# Editing a nanobody against a UvrD-like helicase domain

A tyrosine on one of the target's helices sits in the middle of this binding site, with leucines beside it and arginines further back along the same helix. The target is a UvrD-like helicase C-terminal domain-containing protein, possibly just one domain of it, and the binder is a nanobody.

Target sequence: MGGGGAAAPGSVGLIVPDARVAEASAALGRAGLEHGVLGVDHGDVNHQIDIVPASVAKGLEFDRVVVLEPAQIVAAEPDERTGLRRLYVALTRAVSELDVIHSTPLPADLTATSPAA

Starting nanobody: QVQLQESGGGLVQPGGSLRLSCAASGSISNIKSVGWYRQDPGKGRELVALITSRGIIDYAGSVKGRFTISRDNAKNTVYLEMSSLKPEDTAVYYCNALTLVSPGRYRNFWGQGTQVTVSS

Co-folded model of the target and the binder:
């Protein structure tokens, strides 16, 4: 929003539950993918991929966002409403499109809710 | 595909009230949530109020008890009723809709923004 140079063209923010940051970084490292981790001293260096703990996503903006385990982001907070607020802050960091990757079921608010027909 | 039109902003004295409206049109059946965000000059957009497709509602702590979000499905419109307004509430207010596009893929749609100014 305010700062120039905050995101490079084609930038990707990988927003993860706070507890999964080290795991995500190790996985990208094993895949040979260069990345930064925001909230560490490397936050000013522009990488094509930045890992973003969900708790620090507020105020950031990326061309593309991938959100890991939305249900875990929600569950990490003391109550569902606080967790949903954090999740929706994360989901709105994308300028263009966003994708979700998950192995646990998505929060009901992100799935097709089937009304009684 | 989703168009959002905000209205209802303006200049108001401290303690006053305003009602913002966000009318949605287009391919609205896949909207998963509607939210109000606000942006101070030089800062990022912050979440003010949220209503999900299940009807779960939440507010930023700074507005809880003063602002009310509601939805009129017949008019495809979400409202933000703002009361007891403070100078700190001065901002451009944006409506956001999060829409499911395909499995695992979502898209944000934003309105044009409406200015709220609280000043004596």
């Amino acid at each position: 929003m305010g700062g120039g140079g905050a995101a490079a063209p084609g930038s990707v923010g990988l927003i993860v539950p706070d507890a999964r940051v080290a795991e995500a970084s190790a996985a990208l490292g094993r895949a040979g993918l260069e990345h930064g981790v925001l909230g560490v001293d490397h936050g000013d260096v522009n990488h094509q991929i930045d890992i973003v703990p969900a708790s620090v996503a507020k105020g950031l903006e990326f061309d593309r966002v991938v959100v890991l385990e939305p249900a875990q982001i929600v569950a990490a907070e003391p109550d569902e409403r606080t967790g949903l607020r954090r999740l929706y802050v994360a989901l709105t960091r994308a300028v263009s499109e966003l994708d979700v990757i998950h192995s646990t079921p998505l929060p009901a608010d992100l799935t097709a809710t089937s009304p009684a027909a | 595909q989703v168009q959002l039109q905000e209205s209802g902003g303006g200049l108001v004295q401290p303690g006053g009230s305003l009602r913002l409206s966000c009318a949605a049109s287009g391919s609205i059946s896949n909207i998963k949530s509607v939210g109000w965000y606000r942006q101070d000059p030089g800062k990022g957009r912050e979440l003010v109020a949220l209503i999900t497709s299940r009807g779960i509602i939440d507010y930023a702590g700074s507005v809880k008890g003063r602002f009310t979000i509601s939805r009129d499905n017949a008019k495809n419109t979400v409202y933000l009723e703002m009361s007891s307004l403070k100078p700190e509430d001065t901002a451009v207010y944006y409506c956001n809709a999060l829409t499911l596009v395909s499995p695992g893929r979502y898209r944000n749609f934003w309105g044009q923004g409406t200015q709220v100014t609280v000043s004596s």

Numbering runs sequentially along each chain, not by an antibody scheme. All structures and binding outcomes here are computed, and none has been measured.

That tyrosine is target Tyr88, and all three of the nanobody's binding loops (CDRs) touch it at the start. CDR2 also meets target Arg81, Arg85 and Asp109, while CDR3 pairs its backbone with the target strand running from Glu97 to Val100. Each round makes one edit to the best design so far and is compared with that design.

## Round 1: K32R

Binder Lys32, in CDR1, hydrogen-bonds to the backbone of Thr111 in a target loop. Replacing it with arginine is predicted to boost binding, and the edit is carried forward.

Arg32 keeps that bond, rests against target Asp109, and adds hydrogen bonds to the Asp109 backbone and target Ser114. Binder Ser53 also begins to bond with Asp109. Arginine's broad guanidinium group probably reaches more acceptors than lysine's amine can.

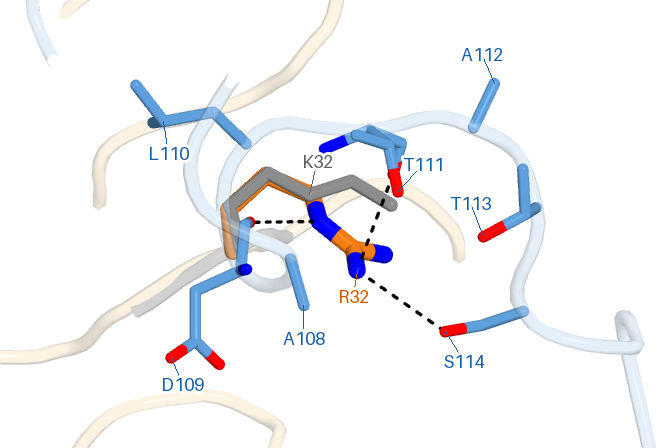
K32R is shown with the old side chain in gray, the new one in orange, and target residues, including Asp109, Thr111 and Ser114, in blue. In every panel, a dashed line is a polar contact in that particular model; the text goes by what most predictions agree on, which may be fewer bonds.

## Round 2: R32Y

Tyrosine now replaces binder Arg32, which bonds to target Asp109, Thr111 and Ser114. Computed binding goes down sharply, so arginine stays.

The ring lies against target Leu110, Ala112 and Thr113 but makes none of arginine's hydrogen bonds, and binder Ser53 loses its bonds to Asp109. Packing seems a poor substitute for polar contacts along this loop.

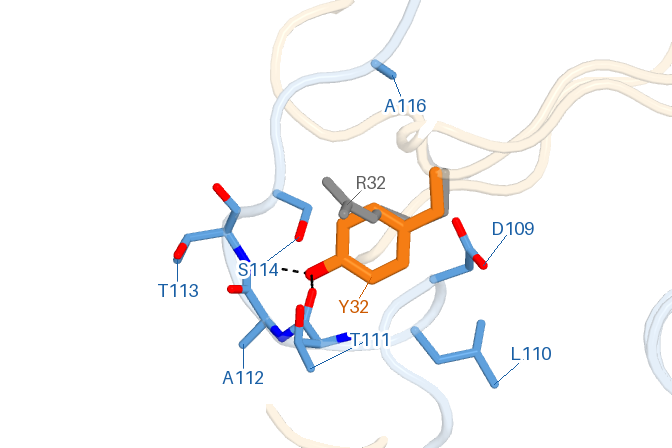
R32Y is shown beside the target stretch from Asp109 to Ser114.

## Round 3: D58K

Binder Asp58, in CDR2, sits against target Arg81 and Arg85 and forms a salt bridge with the latter. The change to lysine is strongly disfavored by the calculation and is dropped.

Lys58 touches target Arg81 and Leu84, but the salt bridge is gone. Reversing the charge likely costs twice, removing an attraction and placing a positive group beside the arginines.

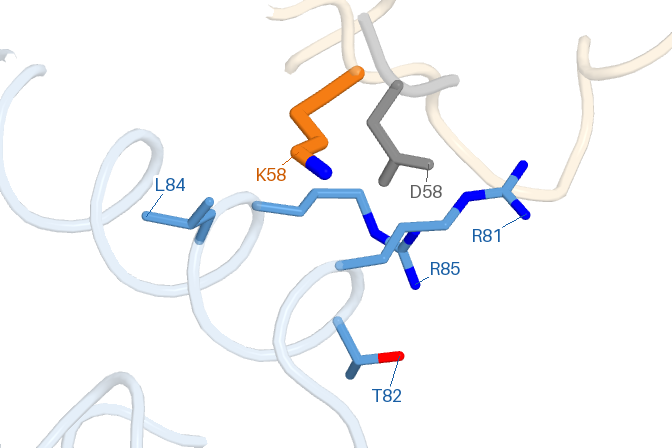
D58K is shown with target Arg81, Thr82, Leu84 and Arg85.

## Round 4: S33A

Binder Ser33, in CDR1, lies against target Tyr88, and alanine removes its hydroxyl. The resulting design is superior by the score and becomes the best design so far.

Ala33 still touches the ring, and the surrounding contacts shift. The backbone of binder Gly35 now hydrogen-bonds to Tyr88, and binder Tyr37 meets the ring and bonds to target Arg93, although backbone bonds from binder Arg45 and Tyr59 are lost. A small nonpolar group may let Tyr88 settle more snugly against the nanobody.

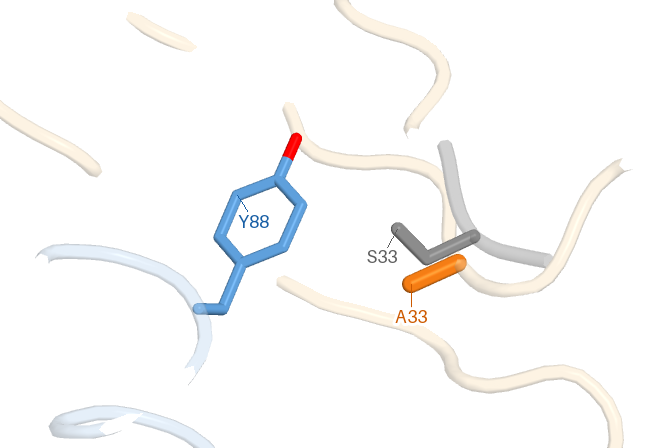
S33A is shown next to target Tyr88.

## Round 5: A33K

Binder Ala33, with its methyl group against target Tyr88, becomes lysine. This is predicted to be highly deleterious, and alanine is retained.

Lys33 also touches Tyr88, but the bond from binder Gly35 to that tyrosine disappears. Taken together, serine, alanine and lysine suggest a tight space that suits neither length nor charge.

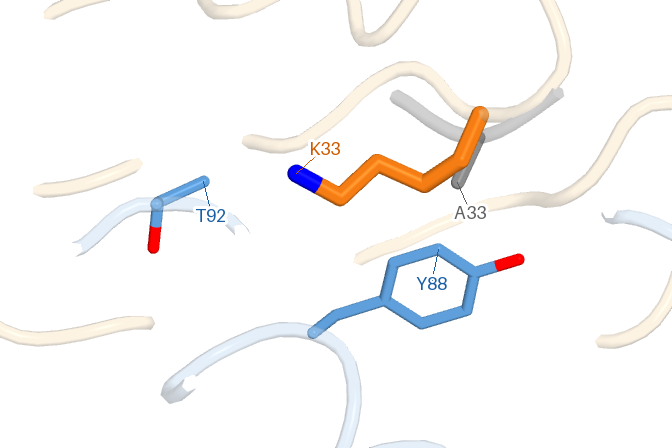
A33K is shown with target Tyr88 and Thr92.

## Round 6: L98V

Binder Leu98, in CDR3, touches target Leu91 in the best design so far. When it is shortened to valine, computed binding goes up, and the edit is kept.

Val98 contacts both target Tyr88 and Leu91, and binder Asn108 gains a hydrogen bond to the backbone of target Ala94. Valine branches closer to the backbone than leucine, and this compact shape probably fits better against the helix.

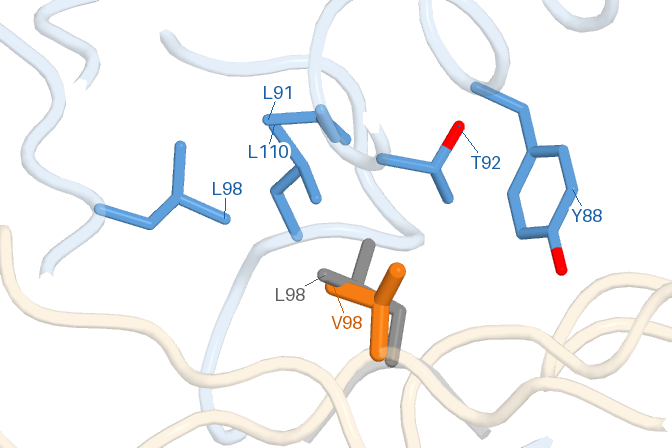
L98V is shown among target Tyr88, Leu91, Thr92, Leu98 and Leu110.

## Round 7: V98I

Isoleucine adds one carbon to binder Val98, which rests on target Tyr88 and Leu91. The edit is predicted to be neutral, so valine remains.

Ile98 keeps those contacts and extends to target Thr92. Valine and isoleucine both branch at the beta carbon, so that shape may matter more here than the extra reach.

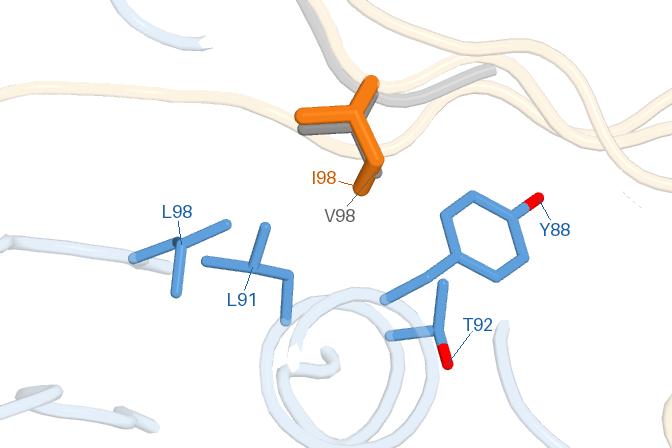
V98I is shown with target Tyr88, Leu91, Thr92 and Leu98.

## Round 8: R32L

In the current model, binder Arg32 lies along target Asp109 and Leu110 and bonds to the Thr111 backbone. Leucine in its place is predicted to diminish binding and is not adopted.

Leu32 retains only the Leu110 contact, and binder Ser53 and Arg54 lose hydrogen bonds to Asp109. Like the tyrosine result, this suggests that the loop prefers a long, positively charged hydrogen-bond donor.

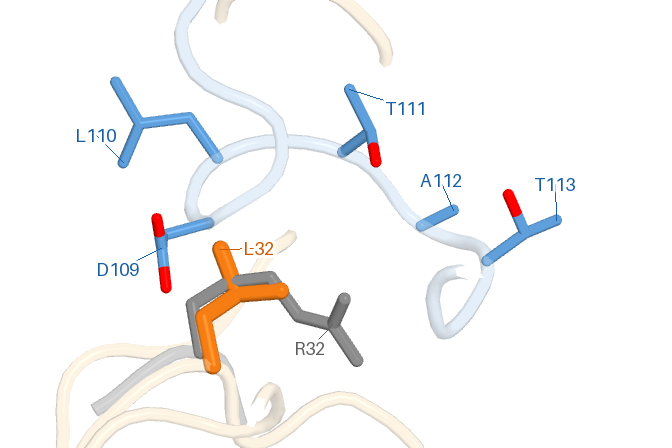
R32L is shown beside target residues Asp109 through Thr113.

## Round 9: I57H

Binder Ile57, in CDR2, only grazes target Arg81. With histidine there, computed binding is about the same, and isoleucine stays.

His57 hydrogen-bonds to Arg81 through its backbone, while binder Asn96 loses its packing against target Tyr88. The side chain at position 57 probably has little part in the interface.

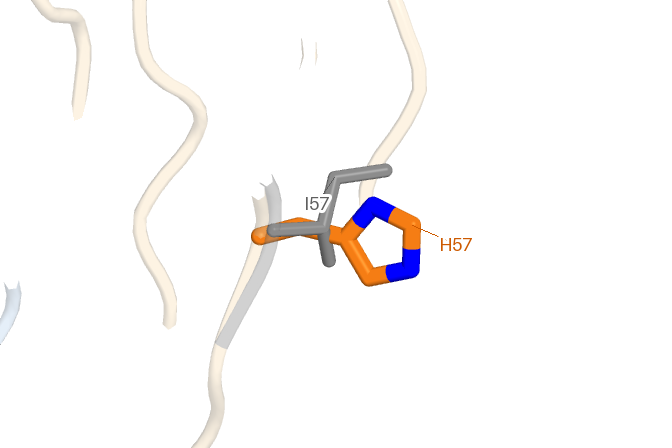
I57H is shown with no target residue near enough to be drawn.

## Round 10: N108S

Binder Asn108, in CDR3, hydrogen-bonds to the backbones of target Leu91 and Ala94 and leans on Thr92. A design with serine here is far inferior by the score and is set aside.

Ser108 hardly reaches Leu91 or Thr92, and binder Ser53 loses its bonds to target Asp109. The end of a helix exposes backbone groups that need partners. Asparagine's amide appears to satisfy them, whereas serine is likely too short.

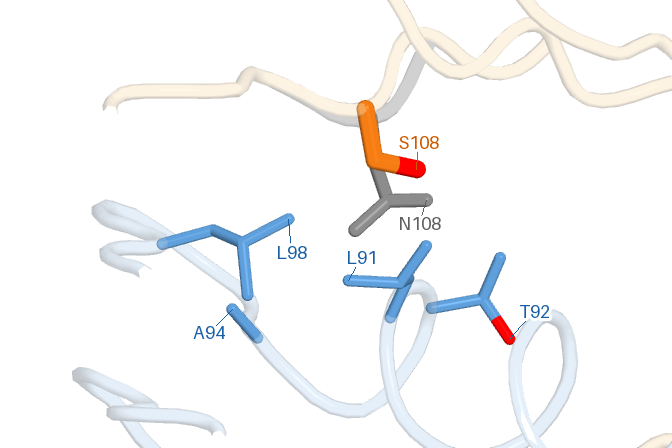
N108S is shown with target Leu91, Thr92, Ala94 and Leu98.

## Round 11: N96W

Binder Asn96, at the base of CDR3, touches target Tyr88 and bonds to it through both backbone and side chain. Substituting tryptophan is predicted to diminish binding greatly, so asparagine is kept.

Trp96 presses against target Tyr88 and Thr92 without those bonds. Binder Gly35 and Tyr37 also lose their hold on Tyr88, and Tyr37 its bond to target Arg93. The bulky indole probably disrupts the whole arrangement around the target tyrosine.

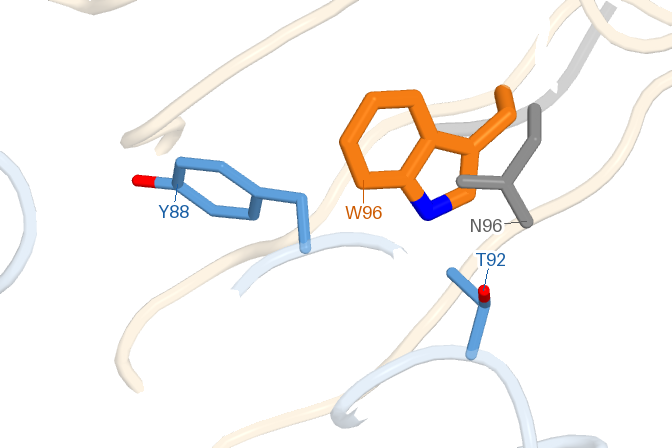
N96W is shown next to target Tyr88 and Thr92.

## Round 12: I56N

Binder Ile56, in CDR2, makes a nonpolar contact with target Leu84. Asparagine here is neither favored nor disfavored by the calculation, and the edit is not carried forward.

Asn56 still touches Leu84 and adds a hydrogen bond to target Asp109. Meanwhile, binder Ser53 trades its existing bonds with Asp109 for a bond to that residue's backbone, and binder Arg54 loses its backbone bond. The gains and losses may simply cancel.

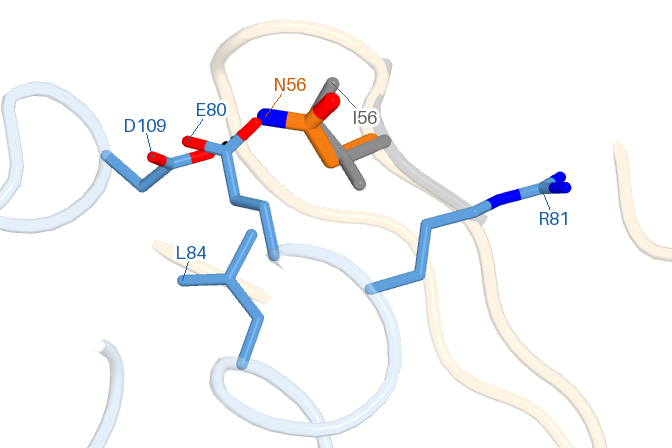
I56N is shown with target Glu80, Arg81, Leu84 and Asp109.

## Round 13: I57V

Binder Ile57, in marginal contact with target Arg81, is trimmed to valine. The predicted effect is neutral, leaving the best design so far unchanged.

Val57 makes the same backbone bond to Arg81 as histidine does. Similar results from such different side chains support the view that this position is tolerant.

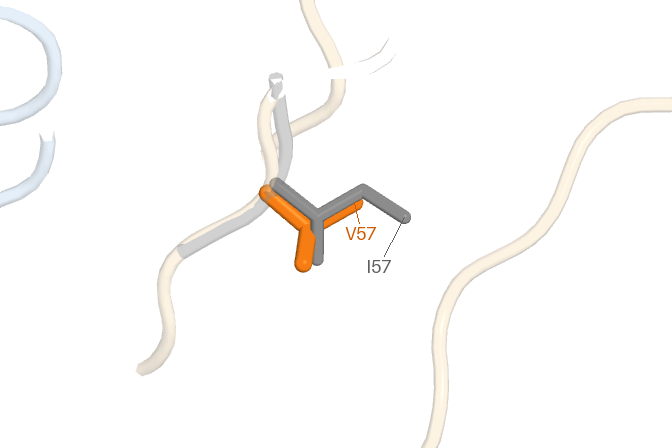
I57V is shown without target residues, as none lies close enough.

## Round 14: S53D

Binder Ser53, in CDR2, bonds to target Asp109 through its backbone and its hydroxyl. Aspartate at this position is predicted to be deleterious, and serine stays.

Asp53 loses those bonds and only brushes target Asp109 and Thr113. Repulsion between neighboring carboxylates is the likely cause.

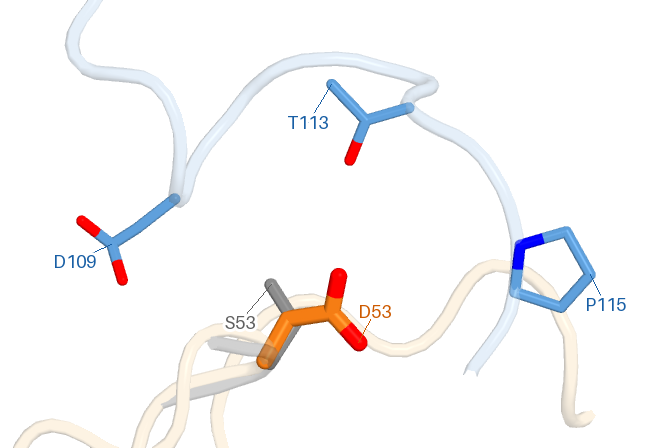
S53D is shown with target Asp109, Thr113 and Pro115.

## Round 15: S53V

The same binder serine, bonded to target Asp109, now becomes valine. Computed binding holds roughly steady, and the edit is not taken up.

Val53 keeps the backbone bond to Asp109, touches target Asp109 and Ala116, and pairs its backbone with that of target Ala117. The hydroxyl thus looks replaceable, which points again to charge as aspartate's problem.

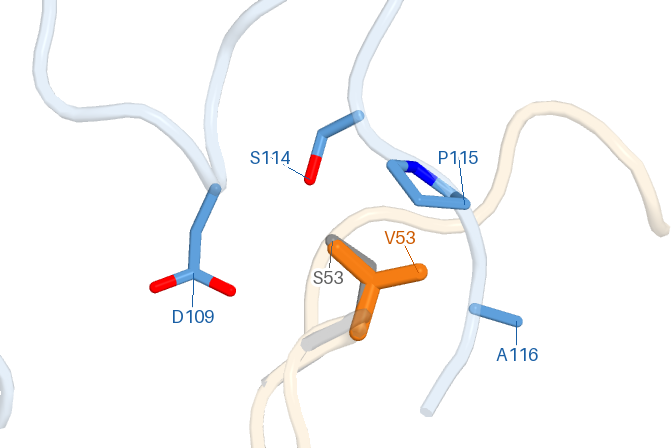
S53V is shown with target Asp109, Ser114, Pro115 and Ala116.

## Round 16: L50W

Binder Leu50, in CDR2, nestles against target Arg85 and Tyr88. Enlarging it to tryptophan is disfavored by the calculation, so leucine remains.

Trp50 keeps those partners and reaches target Leu84. However, binder Leu47 loses contact with target Val89, binder Asp58 stops packing against Arg85, and binder Asn96 loses its backbone bond to Tyr88. The larger ring may wedge its neighbors away from the helix.

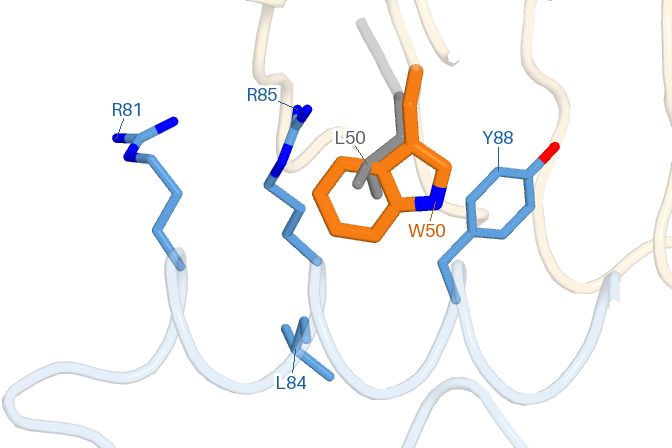
L50W is shown with target Arg81, Leu84, Arg85 and Tyr88.

## The final design: K32R, S33A and L98V

The best design overall carries K32R, S33A and L98V. It is far superior to the starting nanobody by the score, and its interface is predicted with confidence.

Final nanobody: QVQLQESGGGLVQPGGSLRLSCAASGSISNIRAVGWYRQDPGKGRELVALITSRGIIDYAGSVKGRFTISRDNAKNTVYLEMSSLKPEDTAVYYCNAVTLVSPGRYRNFWGQGTQVTVSS

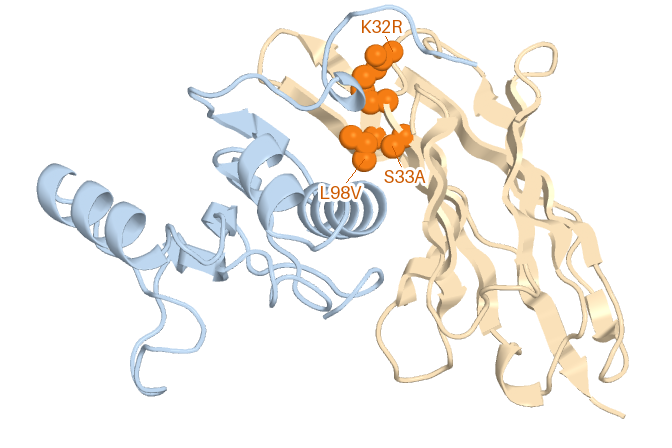
The whole final complex is shown with the target in pale blue, the binder in pale orange, and the side chains changed by K32R, S33A and L98V as orange spheres.

## What this target wants from a binder

The predictions favor a close fit of modest side chains around target Tyr88: alanine at binder position 33, valine or isoleucine at 98, leucine at 50 and a hydrogen-bonding asparagine at 96. Around that center they favor matched polar groups. Binder Arg32 reaches the target loop at Thr111, binder Asp58 pairs with target Arg85, and binder Asn108 bonds to the backbone where the target helix ends.

Binder Tyr37, Thr52, Arg54 and the CDR3 stretch from Gly104 to Tyr106 also form part of the modelled interface, though no edit tests them. Binder positions 56 and 57 tolerate the replacements tried, and 53 accepts serine or valine.

The predictions argue against placing like charges beside target Arg85 or Asp109, crowding Tyr88 with lysine or tryptophan, and giving up the side chains that hydrogen-bond to the target's backbone from binder positions 32 and 108.